Target, a bacterial HTH merR-type domain-containing protein: MDQNNKKRLKLEDLPDLLTVREVSELLRVSPLTIKRWGKRGKLPAIRINSRGDRRYKKEAVLWLLGMQSKEE

Starting antibody Fv: VH: QVQLVQSGAEVKKPGASVKVSCKGSGYTFKKSTIHWVRQAPGQRLEWIGEILLGVGLTKYNQKFKGRVTLTVDISASTAYMELSSLRSEDTAVYYCARRYKGGGFGMSIWGQGTLVTVSS VL: DVVMTQSPLSLPVTPGEPASISCRSSQSVVLSGGLTNLNWYLQKPGQSPQLLIYGVSNRFSGVPDRFSGSGSGTDFTLKISRVEAEDVGVYYCMQHRLFSTTFGQGTKVEIK

Here is the predicted structure of the unmutated complex.
């Protein structure tokens, strides 16, 4: 059995858009750092309401983990 | 079969720029990442950066400090690496590489390499 | 930045004998859930690199089972249980963590 398969995050279960908190948990990086990456264009945030709540594309987050969400 | 085919060798003078192309065939250019790696004569492999296809996001080795730009033309199935302000120490073979089936997070498909020679 | 240090840098081997290559990182390369993007590549003379091991211990398709990878945290090892002449070349470890991707210096394996 492949130990890395057991350690892989549940990629198929992730929503298409992740909250700052979800990204923070997946990457083990503070929410402030994630927001800073967004400001610098390294991990762009999507603003989804009048309050400016942030969402992050699953594909970009998986890419930071060295993954792809789906292979063709 | 999945392949990455790179543009031909280049000879450049110091201070110039070079743009190396990497054309994919098969299933290369959908929701994938293209890495760029170089190897100076007799030296180790050195990661330059990567580009997430479709989204267009990039990561760069800070050593190059803004001298490198990675782009992609999805319709042409071609990724590009441009390196500016060339110096003699930039003489190297430049590879593109990508992940493909069964390699997990590893670069399992590599281009043939492009020799870039920087000489005065 | 994460520095990857390989040992030894040159490894002359006798066919049929085991070989071991060490790769040490300057800081932990372990991600959430124990995910560790530590890979091993072989570059045979005159060729592009080829993937051998991904995720510390997983052999890529077609790689003989005499190759194995192990390790955690900052210390990783590639072992060849029984070296063959076709195994000559330069072996590289590589780590990826978020925005950092780094190769080791390479270990040149050659027949003595």

The site centred on the target's helical Trp63, Leu64 and Leu65 and the loop following them, bordered by Leu26, Leu27, Trp37 and Lys42. Binder residues are labelled VH or VL, unlabelled residues belong to the target, and numbering is sequential along each chain. None of these antibodies was made or assayed; all structures and binding effects were computed.

## VH Leu52Phe

VH Leu52, in CDR-H2, rested against Glu59 and Trp63. Phenylalanine reduced predicted binding, so the starting design remained the current lead. The ring reached the same two residues, but may have been too bulky to fit well.

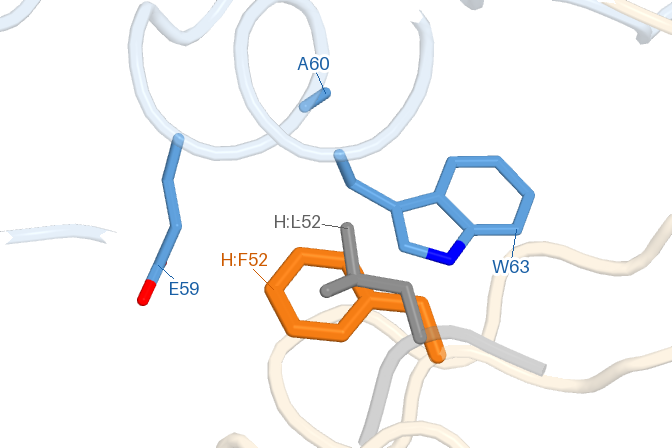
VH Leu52Phe beside Glu59 and Trp63, with the old side chain gray, the new one orange and target residues blue. Each close-up shows one of several predicted models, with close polar atoms joined by dashes; the description keeps to bonds found in a majority of the models.

## VH Arg99Glu + VL Tyr54Asn

VH Arg99, in CDR-H3, lay against Gln68, while framework VL Tyr54 had no stable target contact. The pair was predicted to be neutral and was not retained. VH Glu99 hydrogen-bonded to Gln68 and VH Lys31 gained a salt bridge with Glu71, perhaps offsetting contacts lost at Trp63, Leu65 and Leu26.

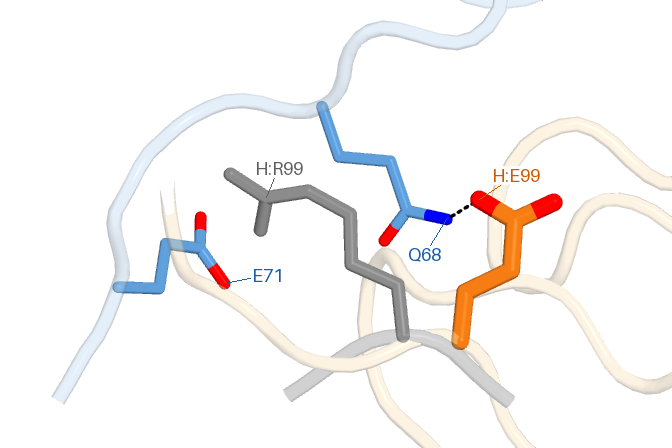
VH Arg99Glu with Gln68 and Glu71.

## VH Tyr27Phe

VH Tyr27, in CDR-H1, only grazed Glu72. The calculation disfavored removing its hydroxyl. Phenylalanine made no lasting contact, and although hydrogen bonds appeared elsewhere, VL lost packing against Leu26, Leu27 and Leu65, suggesting an indirect effect on the pose.

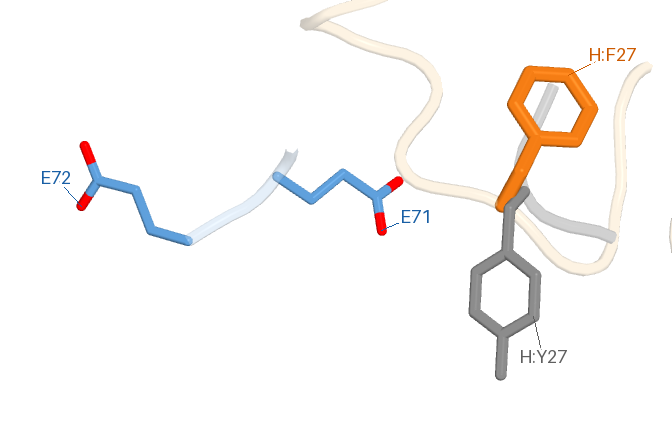
VH Tyr27Phe with Glu71 and Glu72.

## VH Lys31Gln + VH Lys59Phe

VH Lys31, in CDR-H1, brushed Gln68; VH Lys59, in CDR-H2, lay along Trp63 and Leu64 and hydrogen-bonded to the Trp63 backbone. Predicted binding was greatly reduced. No reliable complex emerged, and neither mutation could be blamed individually.

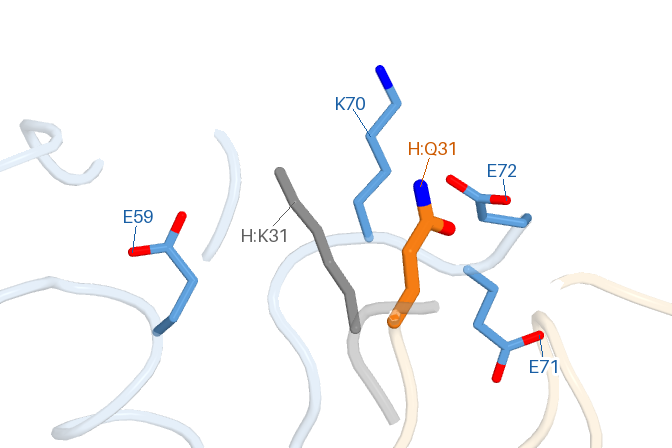
VH Lys31Gln superimposed on the earlier pose, with Glu59, Lys70, Glu71 and Glu72.

## VL Ser32Tyr

VL Ser32, in CDR-L1, touched Leu26 and Arg28 and hydrogen-bonded to the Leu26 backbone. Tyrosine was predicted to strengthen binding, and this variant became the current lead. The new residue packed against Leu9, Leu11, Glu25 and Leu26, with hydrogen bonds to Glu25 and the Leu9 backbone. A ring tipped with a hydroxyl probably suited this patch of leucines edged with polar groups.

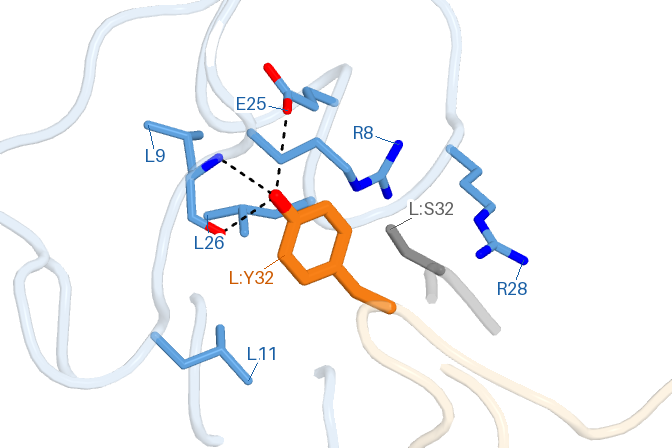
VL Ser32Tyr with Leu9, Leu11, Glu25 and Leu26.

## VL Leu98Val

VL Leu98, in CDR-L3, contacted Leu27 and Leu64 and shared a backbone hydrogen bond with the latter. Valine was inferior by the score. It touched Trp37 and Leu64 but lost Leu27 and the hydrogen bond, plausibly because a shorter, β-branched side chain seated the loop differently.

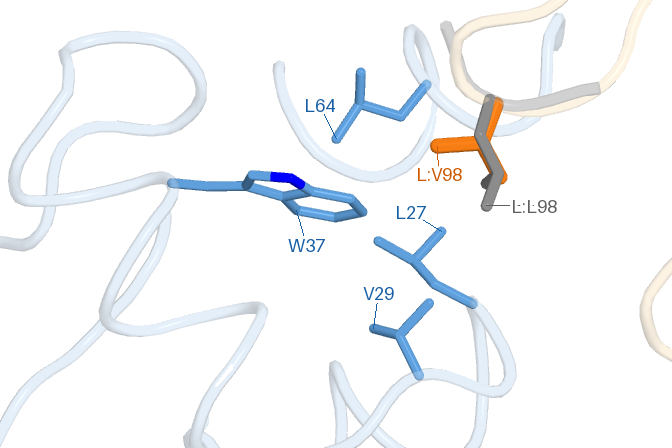
VL Leu98Val with Leu27, Trp37 and Leu64.

## VL Leu31Val + VL Tyr32Lys

In CDR-L1, VL Leu31 touched Leu65, while VL Tyr32 covered the patch around Leu9 and Glu25. Together, the mutations were predicted to be strongly deleterious. Valine still reached Leu65, but lysine contacted only Leu26 and Leu65, and VL Leu35 lost its Leu65 contact. Losing the tyrosine's interactions probably contributed, although the mutations were not separated.

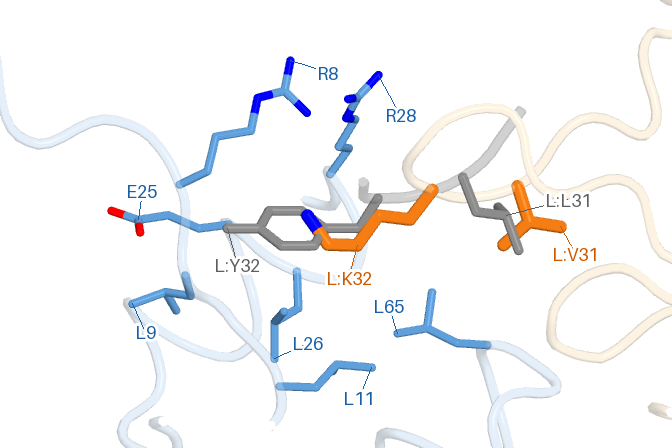
VL Leu31Val + VL Tyr32Lys with Leu9, Glu25, Leu26 and Leu65.

## VL Tyr32Met

VL Tyr32 combined packing against leucines with hydrogen bonds to Leu9 and Glu25. Methionine was predicted to weaken binding. It retained only the Leu26 contact, suggesting that a flexible hydrophobic chain could not replace the ring and hydroxyl.

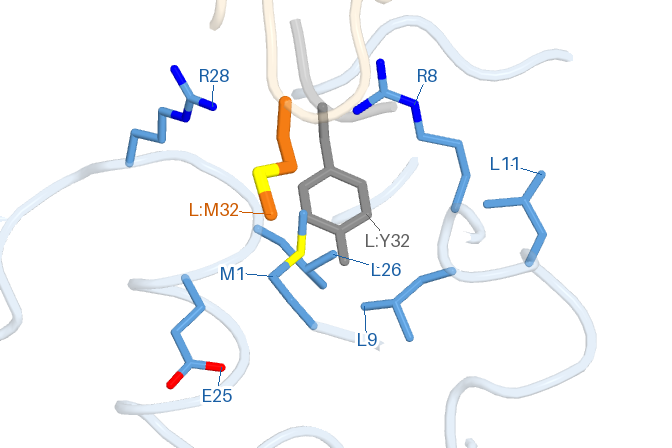
VL Tyr32Met with Leu9, Leu11, Glu25 and Leu26.

## VH Leu52Phe with VL Tyr32 present

In the current lead, VH Leu52 contacted just Trp63. Phenylalanine was again disfavored by the calculation. It added a Glu59 contact, so the penalty seemed to reflect shape more than a lack of contact.

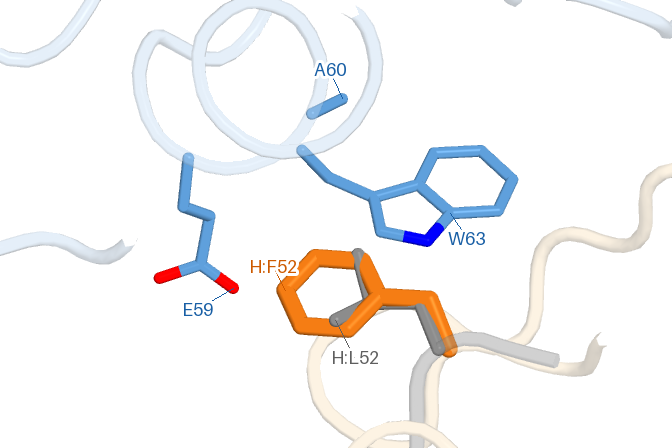
VH Leu52Phe with Glu59, Ala60 and Trp63.

## VH Glu50Arg

VH Glu50, in CDR-H2, packed against Trp63 and hydrogen-bonded to it. Arginine sharply reduced predicted binding. The antibody could not be placed with confidence; a longer, positive side chain presumably suited neither the space nor the role of hydrogen-bond acceptor.

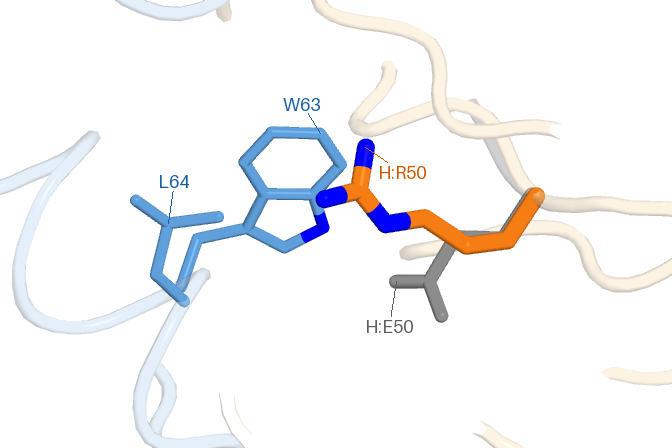
VH Glu50Arg superimposed on the earlier pose, with Trp63 and Leu64.

## VL Phe99Tyr

VL Phe99, in CDR-L3, sat against Trp37, Lys42 and Leu64. Predicted binding was essentially unchanged with tyrosine, and phenylalanine stayed. The ring kept its partners, while an added hydrogen bond to the Lys42 backbone may only have repaid the cost of desolvating the hydroxyl.

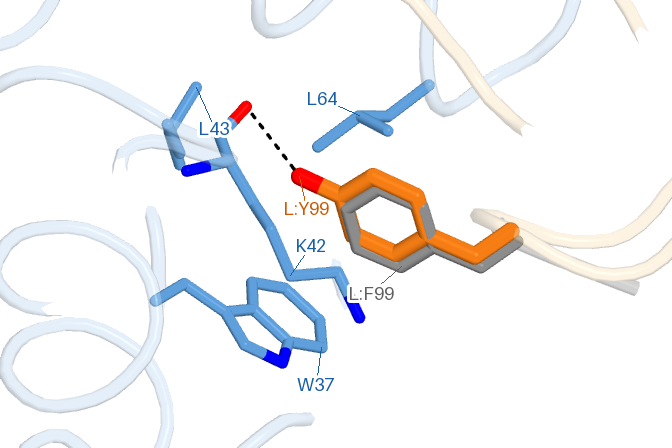
VL Phe99Tyr with Trp37, Lys42 and Leu64.

## VL Phe99Glu

Glutamate replaced the same ring amid Trp37, Lys42 and Leu64. This variant was far inferior by the score. It gave no dependable pose, and the likeliest reading was that nearby Lys42 could not compensate for putting a charge in place of aromatic packing.

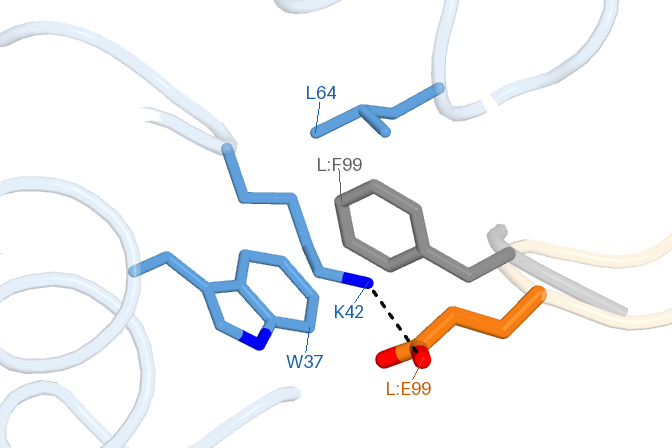
VL Phe99Glu with Trp37, Lys42 and Leu64.

## VH Glu50Asp

VH Glu50, a hydrogen-bond partner of Trp63, was shortened by one methylene. Predicted binding improved, and the mutation joined VL Ser32Tyr in the current lead. Aspartate kept both bond and packing, and VH Thr33 gained contact with Trp63. The shorter acid may have let the indole settle more snugly.

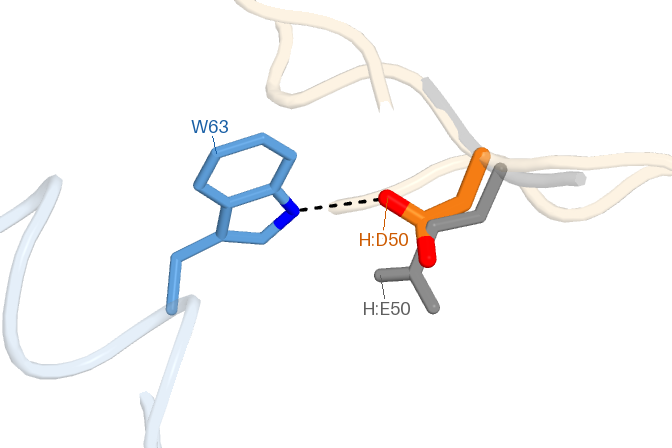
VH Glu50Asp with Trp63.

## VH Asp50Asn

VH Asp50, bonded to and packed against Trp63, was exchanged for its neutral amide. The mutation was predicted to be deleterious. The contacts persisted and offered no explanation, though a carboxylate is generally the stronger acceptor for an indole NH.

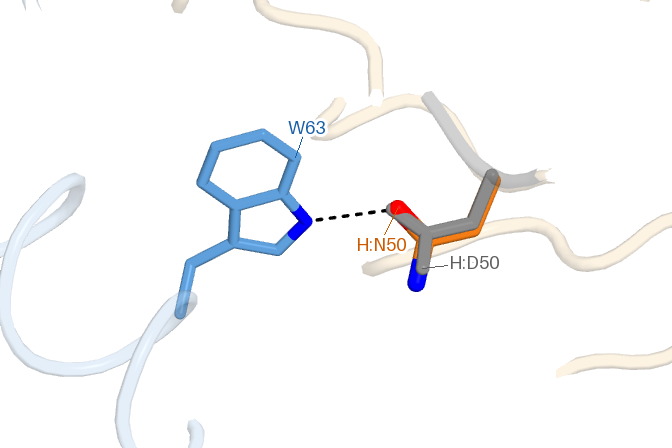
VH Asp50Asn with Trp63.

## VH Phe105Gly + VL His96Leu

VH Phe105, in CDR-H3, lay against Gly66, and VL His96, in CDR-L3, hydrogen-bonded to the backbones of Trp63 and Leu64. The calculation favored the pair, and both entered the current lead. VH Gly105 formed a backbone-to-backbone hydrogen bond with Gly66, whereas VL Leu96 only skimmed Leu64, Leu65 and Gly66. VH Arg99 gained a bond to the Trp63 backbone, and VH Lys31 reached Glu72. Removing bulk perhaps let the main chains approach, but neither mutation could be credited alone.

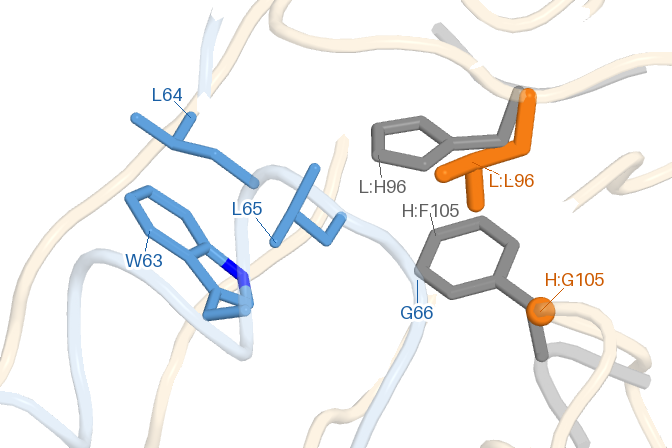
VH Phe105Gly + VL His96Leu with Trp63, Leu64, Leu65 and Gly66.

## VH Leu52Glu

VH Leu52 still rested on Trp63. Glutamate was predicted to weaken binding. It kept that contact but brought a negative charge close to Glu59, making repulsion a likely cause; contacts with Arg8, Met67 and Glu72 were also lost elsewhere.

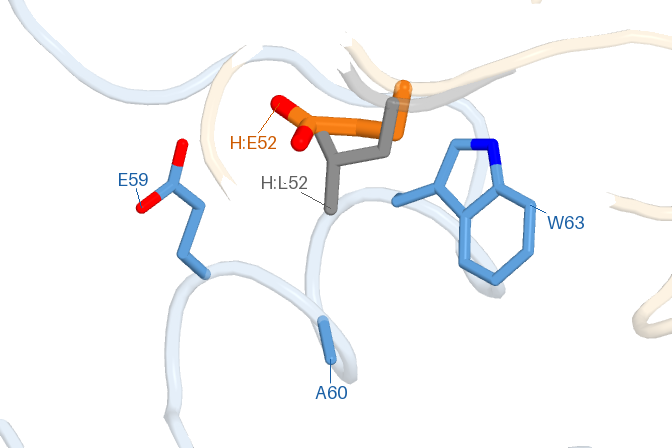
VH Leu52Glu with Glu59, Ala60 and Trp63.

## VH Arg99Gln

VH Arg99 touched Gly66 and hydrogen-bonded to the backbones of Trp63 and Met67. Glutamine left predicted binding about the same and was not adopted. It bonded to the Gly66 backbone instead, suggesting, as glutamate had, that this position accepted varied polar side chains.

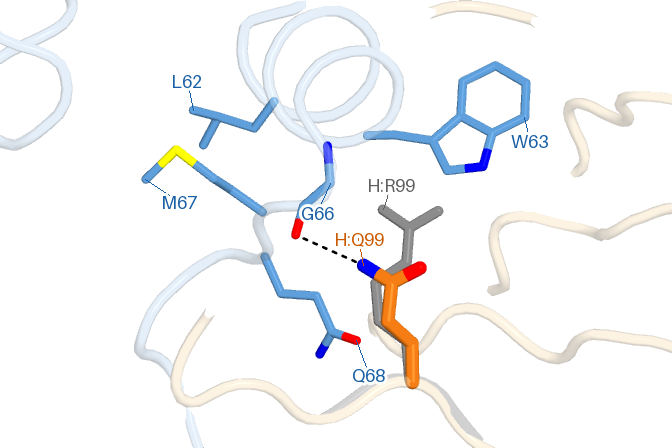
VH Arg99Gln with Trp63, Gly66 and Met67.

## The final design and the target's preferences

The best design carried VH Glu50Asp + VH Phe105Gly + VL Ser32Tyr + VL His96Leu. Its predicted binding was greatly improved over the start, and its interface was modelled with confidence.

Final Fv: VH: QVQLVQSGAEVKKPGASVKVSCKGSGYTFKKSTIHWVRQAPGQRLEWIGDILLGVGLTKYNQKFKGRVTLTVDISASTAYMELSSLRSEDTAVYYCARRYKGGGGGMSIWGQGTLVTVSS VL: DVVMTQSPLSLPVTPGEPASISCRSSQSVVLYGGLTNLNWYLQKPGQSPQLLIYGVSNRFSGVPDRFSGSGSGTDFTLKISRVEAEDVGVYYCMQLRLFSTTFGQGTKVEIK

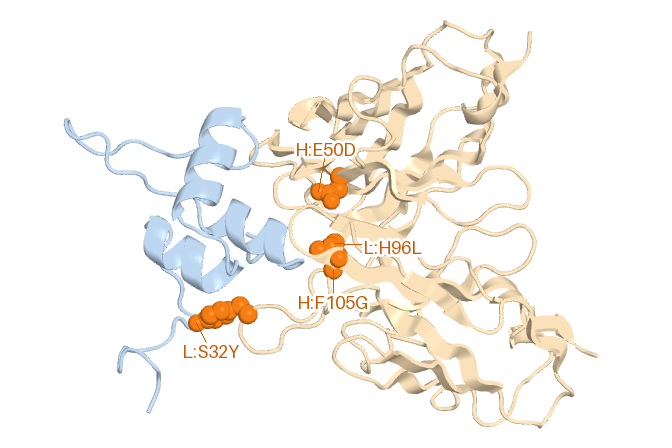
The final complex, with the target pale blue, the binder pale orange and side chains differing from the start as orange spheres.

Around Trp63, the predictions favored a short acid at VH 50 and leucine at VH 52. On the neighbouring hydrophobic surfaces, they favored tyrosine at VL 32 to span Leu9, Leu11, Glu25 and Leu26, leucine at VL 98 to reach Leu27 and Leu64, and an aromatic ring at VL 99 against Trp37. Near Gly66, VH Gly105 and VL Leu96 were preferred as a pair, while VH 99 tolerated different polar residues. Tyrosine was preferred at VH 27 despite its scant contact.

The calculations argued against arginine or a neutral amide at VH 50, phenylalanine or an acid at VH 52, valine at VL 98, an acid at VL 99, flexible replacements for VL Tyr32, and the combination VH Lys31Gln + VH Lys59Phe.